# Nanobody designs against PTS glucose transporter subunit IIA

The target was the PTS system glucose-specific transporter subunit IIA from Eubacteriales, possibly just one domain of it.

Target sequence: MGLFDIFKKSKQEESAKGIVSPTNGELLDISKVPDEVFSTKMMGDGFAIKSTDGVIVSPVDGKIGVVFETKHAIIIESKEGKEILLHLGIDTVNLKGEGFEVFVNVGDEVKAGDKLVKMDLPFIEANAKSSISPVIFTNLESNESIKVTEGPVNAGEAGKVEIVK

Starting nanobody, numbered sequentially along the chain: QVQLVESGGGLVQAGGSLRLSCAASGSSLNIVAMGWYRQAPGKQREVVATSADGGKTYYADSVKGRFTISRDNDKNTVDLQMNNLKPEDTADYYCRAFVESRGSPLLLYWGQGTQVTVSS

Predicted complex (target, then binder):
């Protein structure tokens, strides 16, 4: 076992800037989103989150590409060239921005774990279909898919969401 | 059911200008954002500029100051004025619409694309 093997192992671990969990709460398989367009992957492969505190952080290093006027969705362009749609809740466009506090602007650079938005979960659950929020990778290559380890997570936690080939 | 039709692509010399236009049509046109993306041969499709409701715009660093996105919500069109074009701007350019209405999820639509070639 040579020094190069130790270097490769350490470098791989240090450079494993993957996808982090975007909330405190629970990660879910995309099939559990209560909306068929998302759950059947018509918008792309991904996963879902059910936040416990409404705090949503960036899952990647990147730049904010779109902040919808209704604040219910954000698009992030990752440094690795992936486009990620954070769609906050289901039928939340109809809230017209109520229940969301956004902390970023279009063009902002973000790091994985940076706070993006606060969802008012009681308000959203009372006035929209669900607070379950799909996280969609809209430009995966045909040989790529998303693997999620379902279950409880902390915001910024690595190793639970992977792009697999 | 949204259809996007791009126009305005073509061959232009470096330093020149082009104006791309995209018109959205269909039976359910609650468009909440539109944008322009591009894909050079052998590269992944990348965002060029977006315009959301409320007038907020985004530009990729490589085009900022040279390109201007403008949107007409009454006509459901989005234009991209491209000035001071460079050979690295050569790509297929795609219009995109983000559509969401009551009782429906956010839907993403692509146009068929228009080719821009910038010769040196």
């Amino acid at each position: 076992m040579g020094l190069f093997d130790i270097f490769k192992k350490s470098k791989q671990e240090e450079s494993a800037k993957g996808i982090v969990s975007p909330t405190n709460g629970e990660l879910l398989d995309i099939s559990k989103v209560p909306d068929e367009v998302f759950s059947t992957k018509m918008m792309g492969d991904g996963f879902a989150i059910k936040s416990t505190d409404g705090v949503i952080v960036s899952p990647v290093d990147g730049k904010i590409g779109v902040v919808f006027e209704t604040k219910h969705a954000i698009i992030i362009e990752s440094k690795e060239g992936k486009e990620i749609l954070l769609h906050l809740g289901i039928d939340t466009v109809n809230l017209k921005g109520e229940g969301f506090e956004v902390f970023v602007n279009v063009g902002d650079e973000v790091k994985a774990g940076d706070k993006l938005v606060k969802m008012d979960l009681p308000f959203i659950e009372a006035n929209a279909k669900s607070s379950i929020s799909p996280v969609i990778f809209t430009n995966l290559e045909s040989n790529e898919s998303i693997k999620v380890t379902e279950g409880p997570v902390n915001a910024g936690e690595a190793g639970k969401v992977e792009i697999v080939k | 059911q949204v259809q996007l039709v791009e126009s305005g692509g073509g061959l232009v010399q470096a330093g020149g200008s082009l104006r791309l236009s995209c018109a959205a049509s269909g039976s359910s046109l609650n468009i909440v954002a539109m944008g322009w993306y591009r894909q050079a041969p052998g590269k992944q499709r990348e965002v060029v500029a977006t315009s959301a409701d409320g007038g907020k715009t985004y530009y990729a660093d490589s085009v900022k100051g040279r390109f201007t996105i403008s949107r007409d919500n009454d006509k459901n069109t989005v234009d991209l004025q491209m000035n001071n074009l460079k050979p690295e701007d050569t790509a297929d350019y795609y219009c995109r619409a983000f559509v969401e209405s009551r009782g429906s999820p956010l839907l993403l639509y692509w146009g068929q694309g228009t080719q821009v070639t910038v010769s040196s």

Every structure and outcome here reflects how a computational model saw the interface, and none was measured at the bench.

## Design 1: D53N

D53N, in CDR2, gave a poorer predicted binder than the starting nanobody, which remained the reference. The binder's D53 had rested against the target's E69, putting two negative charges close together. Asparagine is about the same size and neutral, so it might have relieved that repulsion, yet the new design could not be placed reliably on the target. The original contacts did not explain why.

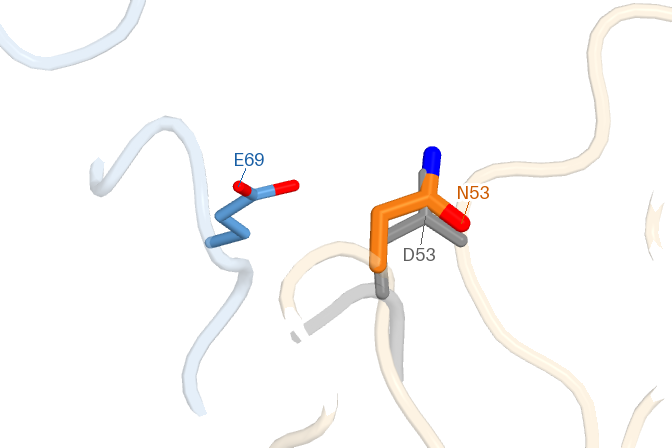
D53N beside the target's E69, with the old side chain in gray, the new one in orange and target residues in blue. Only one of the repeated predictions is pictured each time, with dashes for its possible hydrogen bonds; the text counts only contacts that most of the models share.

## Design 2: L108Y

L108Y, in CDR3, left computed binding about level and was not kept. Leucine had lain against the target's M43 and T138. Tyrosine held on to both and also hydrogen bonded to their backbones, while the binder's framework residue Q44 lost its hydrogen bond to the backbone of target N139. The site had room for a ring, but the gain and loss may have offset each other.

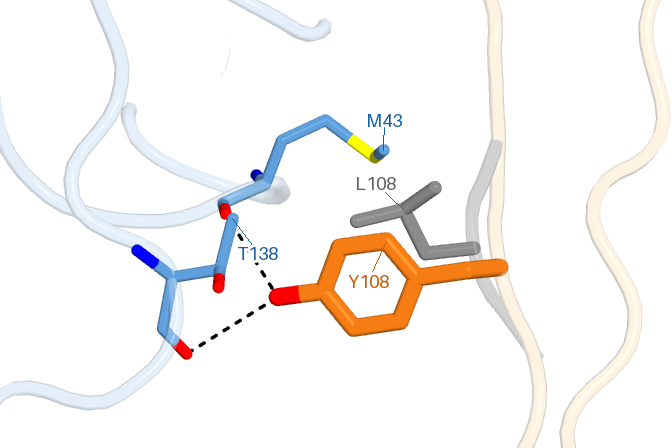
L108Y with the target's M43 and T138.

## Design 3: L108M

L108M was expected to help, and this design became the reference. Methionine touched the same target residues as leucine, M43 and T138, so the contacts alone did not account for the gain. One possibility is that a flexible, unbranched hydrophobic chain settled into this patch more easily than branched leucine or a rigid tyrosine ring.

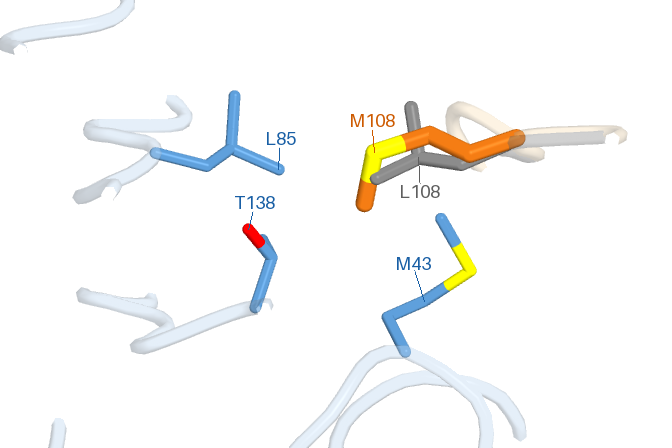
L108M with the target's M43, L85 and T138.

## Design 4: E100Y

With E100Y in CDR3, computed binding fell sharply, and the substitution was set aside. The binder's glutamate had hydrogen bonded to the target's H72 and H87 and leaned on H72 and V93. The tyrosine design had no dependable binding pose. A carboxylate is a good partner for histidines, and in this version of the loop, exchanging it for a bulky ring may have removed an anchor.

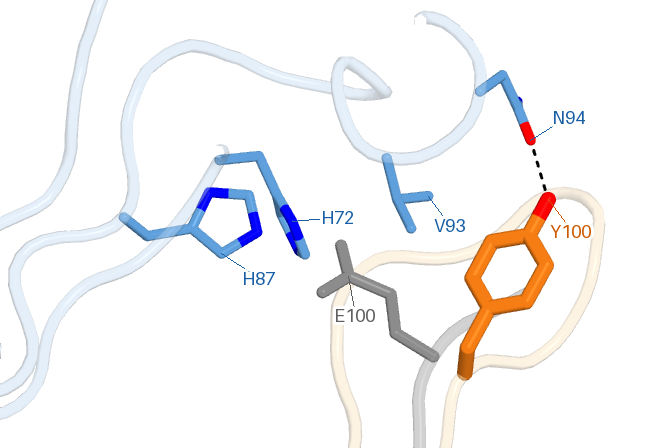
E100Y with the target's H72, H87, V93 and N94.

## Design 5: P105K

P105K, also in CDR3, made a better predicted binder and joined L108M in the reference. Proline had sat against the target's D35, V37 and F38. Lysine gave up F38, stayed against V37 and formed a salt bridge with D35. Its hydrocarbon stem and charged tip probably suited a spot where a hydrophobic residue lies beside an acid.

The effects reached the binder's framework, where Y37 settled against target E83, Q44 hydrogen bonded to target K82, and the backbone of R45 hydrogen bonded to target N139. Meanwhile, the binder's E100 lost its hold on target H72 and H87, suggesting that CDR3 had shifted.

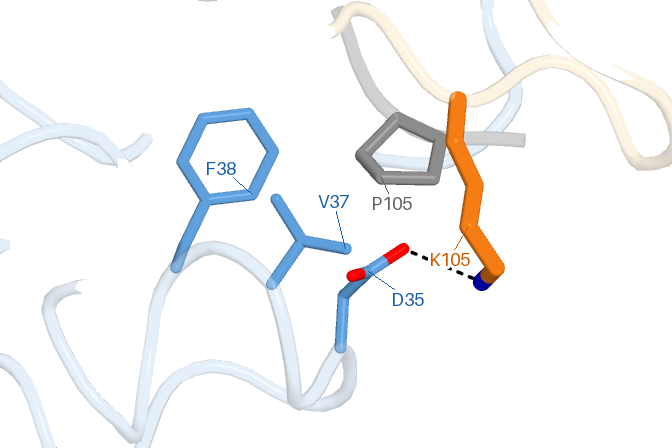
P105K with the target's D35, V37 and F38.

## Design 6: F98D+L107V

The CDR3 pair F98D+L107V was expected to hurt badly, and neither substitution was kept. The binder's F98 had covered the target's F68 and I75, while L107 had touched target V37. After the change, no convincing pose emerged. Putting a charged aspartate against a hydrophobic surface is costly and seemed the likelier cause, but the shorter valine could also have contributed, and neither was tried alone.

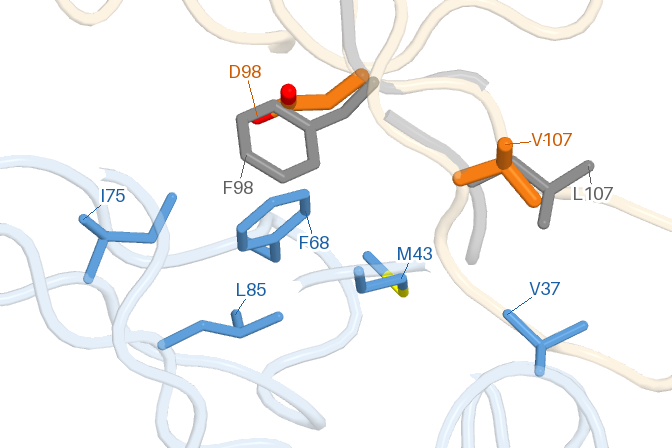
F98D+L107V with the target's V37, M43, F68, I75 and L85.

## Design 7: E100Y

E100Y, now made on the reference carrying P105K, raised computed binding and was carried forward. By this point the glutamate had only the target's V93 as a partner. Tyrosine lay against target F68, H72 and V93 and restored hydrogen bonds to H72 and H87. Elsewhere in the binder's CDR3, F98 reached target M43, S104 hydrogen bonded to target D91, and K105 gained a salt bridge with target E36.

Only P105K separated this design from design 4. Once glutamate had lost its histidine partners, there was presumably little to lose by replacing it, and the altered loop may have positioned the ring better. The value of a substitution can depend on its neighbors.

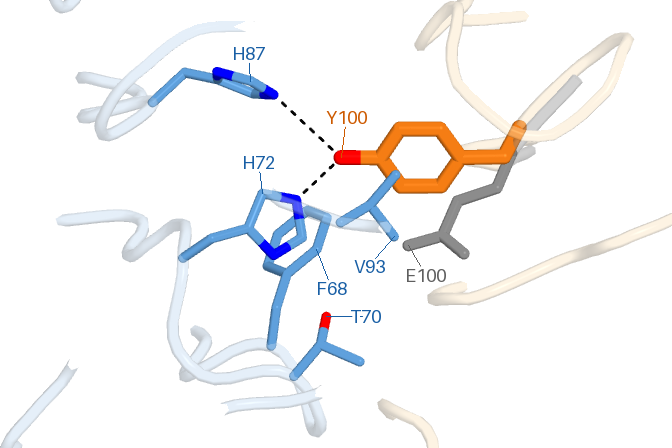
E100Y with the target's F68, T70, H72, H87 and V93.

## Design 8: V32P+K56D

Combining V32P in CDR1 with K56D in CDR2 produced a better predicted binder, and both entered the reference. Each position kept its partner: proline met the target's F68 as valine had, and aspartate met the target's V106 as lysine had.

The differences appeared elsewhere. The binder's Q44 hydrogen bonded to the backbone of target E80 and touched G81. Its Y100 traded a hydrogen bond with target H72 for one with T70 and left F68, while its T50 moved off target V66. Proline may have stiffened CDR1, or the charge reversal may have adjusted CDR2, but the gain could not be assigned to either.

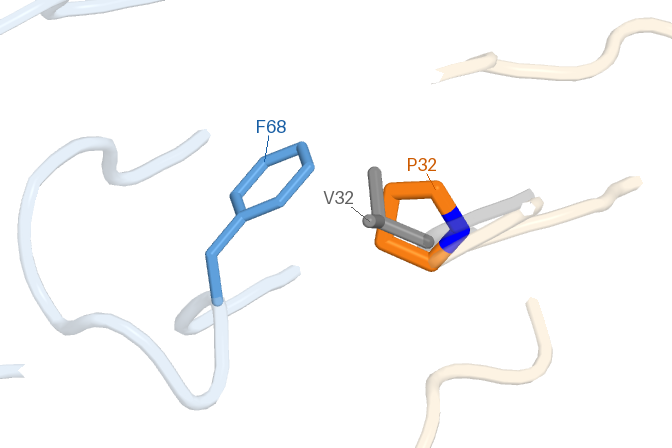
The V32P substitution with the target's F68.

## Design 9: T57L

Computed binding hardly moved with T57L in CDR2, so the reference stood. Threonine had only grazed the target's V106, and leucine did no more. The binder's T50 lost its hydrogen bond to the backbone of target G65, and D53 eased away from target E69. Position 57 was probably too peripheral for a larger hydrophobic side chain to pay off.

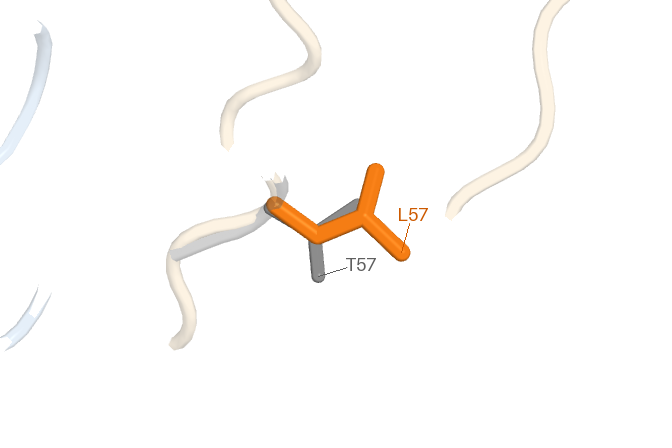
T57L, with no target residue near enough to be drawn.

## Design 10: Y58F

Y58F, in CDR2, was expected neither to help nor to hurt and was not adopted. Phenylalanine covered the same stretch of the target as tyrosine: K63, I64, G65, E77 and V106. The binder's D53 again stopped resting on target E69. Because the two aromatics differ only by a hydroxyl, the ring appeared to be doing the work here.

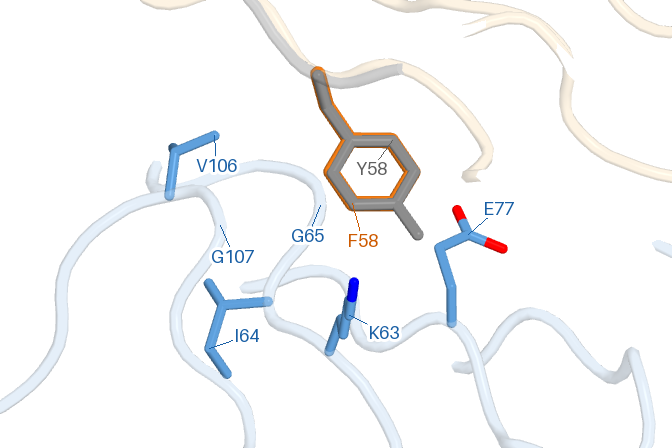
Y58F with the target's K63, I64, G65, E77, V106 and G107.

## Design 11: G103K

G103K, in CDR3, made no real difference to predicted binding and was left out. Neither glycine nor lysine had a lasting contact with the target. A positive charge can be useful near acidic residues, but this one found no partner and probably stayed in solvent.

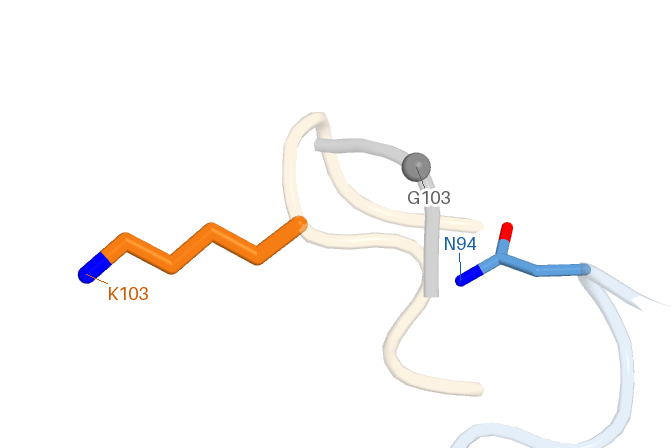
G103K with the target's N94.

## Design 12: G54N+S104L

G54N in CDR2 and S104L in CDR3 together gave a predicted binder on par with the reference, and neither was retained. The binder's position 54 only brushed the target's E69, whether glycine or asparagine. Serine 104 had skimmed target V93 and N94, whereas leucine made firmer contact with V93. The binder's D53 also lost its packing against E69. The added hydrophobic contact brought no net gain in this pairing, perhaps because it lay at an exposed edge.

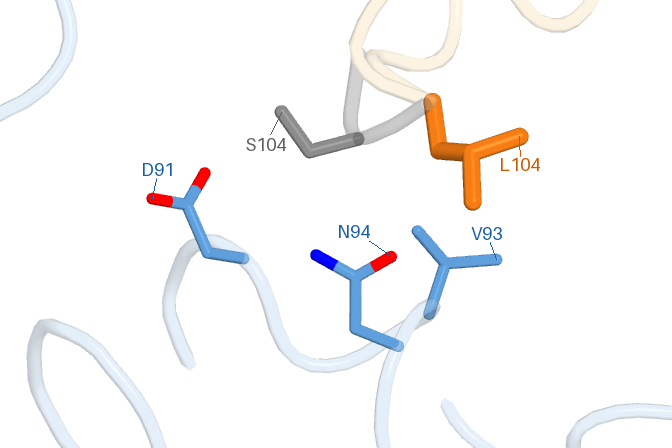
The S104L substitution with the target's D91, V93 and N94.

## Design 13: L107Y

With L107Y in CDR3, computed binding held steady, and the reference kept its leucine. Tyrosine preserved the contact with the target's V37 and extended to M42. The binder's A33 and T50 closed in on target V66, and Y100 regained its hydrogen bond to target H72. In exchange, the binder's Q44 let go of target E80 and G81, and D53 drew back from E69. The larger ring fitted, but the interface seemed to trade contacts evenly.

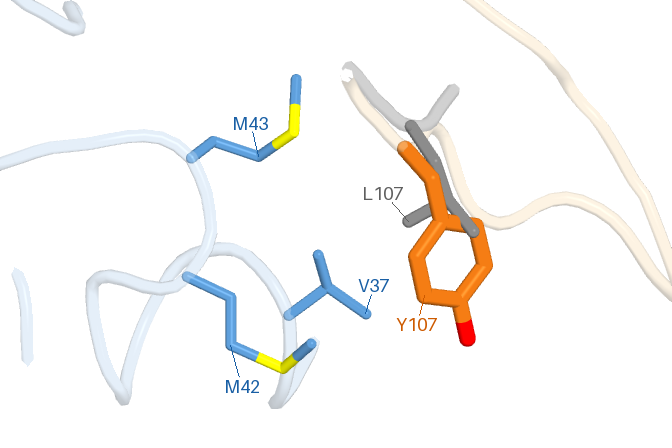
L107Y with the target's V37, M42 and M43.

## Design 14: R96L

Computed binding went down with R96L in CDR3, so arginine stayed. It had formed a salt bridge with the target's E83, which the shorter, uncharged leucine could scarcely reach. The binder gained contacts with target V66 and H72, but lost packing against G81, E69 and I64. Losing the charge partner for E83 was the most plausible reason for the decline.

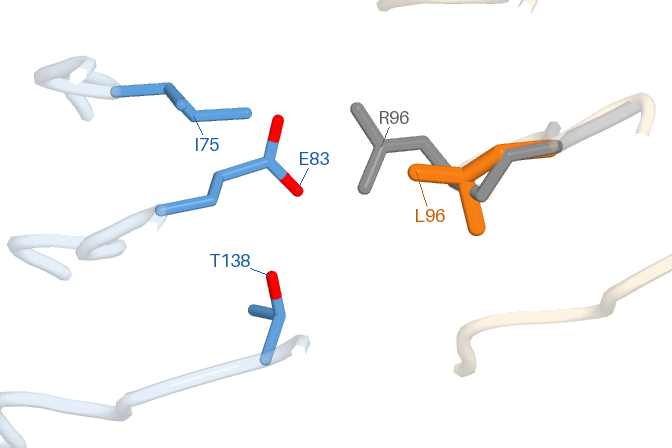
R96L with the target's I75, E83 and T138.

## Design 15: D53E

D53E left predicted binding essentially unchanged and was not taken forward. Glutamate still put a negative charge near the target's E69, though it no longer rested against it. The binder picked up contacts with target V66 and H72, while Y58 left target V106, Y100 lost its hydrogen bond to target T70, and K105 lost a salt bridge with target D91.

Position 53 thus accepted either acid, whereas neutral asparagine had fared worse on the starting sequence. The contacts offered no explanation for that pattern.

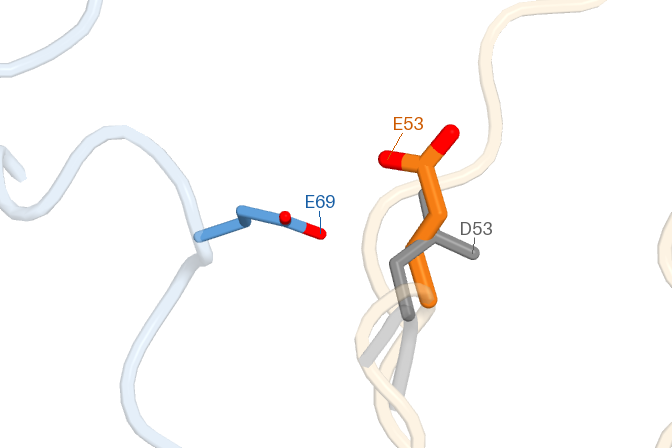
D53E with the target's E69.

## Design 16: G103S

G103S was another neutral change for computed binding, and the reference kept its glycine. Serine, like glycine and lysine at this CDR3 position, formed no stable contact with the target. Similar results from such different side chains suggested that the position lay outside the working interface.

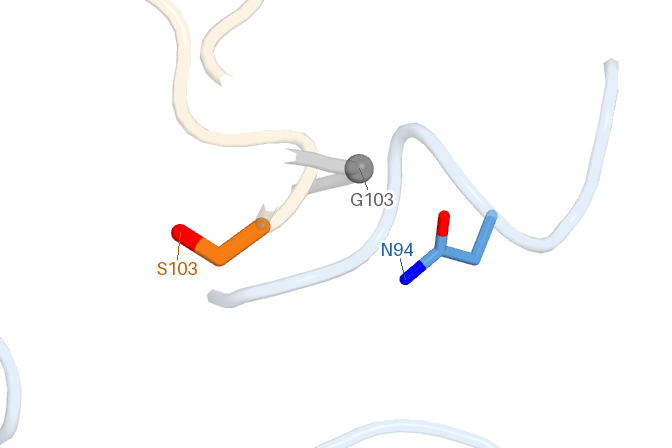
G103S with the target's N94.

## The resulting nanobody

The best overall was design 8, carrying V32P+K56D+E100Y+P105K+L108M. It was a far better predicted binder than the starting nanobody, and its interface was modelled with confidence.

Its sequence: QVQLVESGGGLVQAGGSLRLSCAASGSSLNIPAMGWYRQAPGKQREVVATSADGGDTYYADSVKGRFTISRDNDKNTVDLQMNNLKPEDTADYYCRAFVYSRGSKLLMYWGQGTQVTVSS

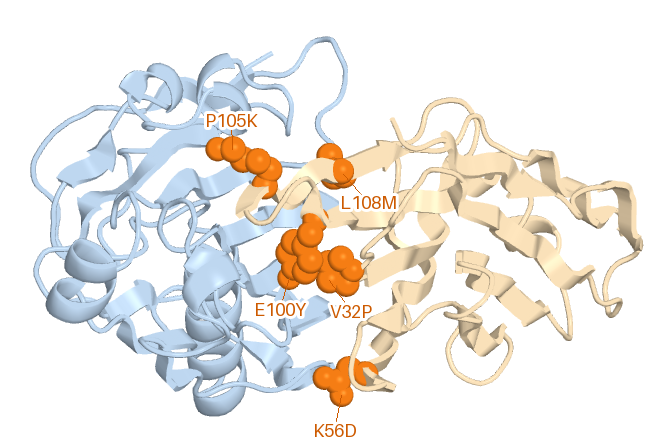
The whole final complex, with the target in pale blue, the binder in pale orange and the side chains that differ from the start as orange spheres.

## What the predictions favored for this target

CDR3 carried much of the modelled interface, laying hydrophobic side chains across the target. The binder's F98 covered target M43, F68 and I75, L106 met F68 and H87, and L107 met V37, with P32 from CDR1 also against F68. At binder position 108, facing target M43 and T138, the predictions favored methionine over leucine or tyrosine.

They also favored positive charges that could reach the target's acids: arginine at binder position 96 for E83, and lysine at 105 for D35 and D91. Tyrosine at 100, beside target T70, H72 and V93, was preferred only once K105 was present.

Outside CDR3, either aromatic ring tried at binder position 58 served the target surface around K63 and G65. The framework took part too, with Y37 hydrogen bonding to target E83, Q44 to E80 and K82, and D61 forming a salt bridge with K63.

The predictions argued against R96L, the F98D+L107V pair, E100Y with proline still at 105, and D53N, despite the apparent repulsion from target E69. Changes at the binder's fringe positions 54, 57, 103 and 104 were tolerated but brought no computed gain.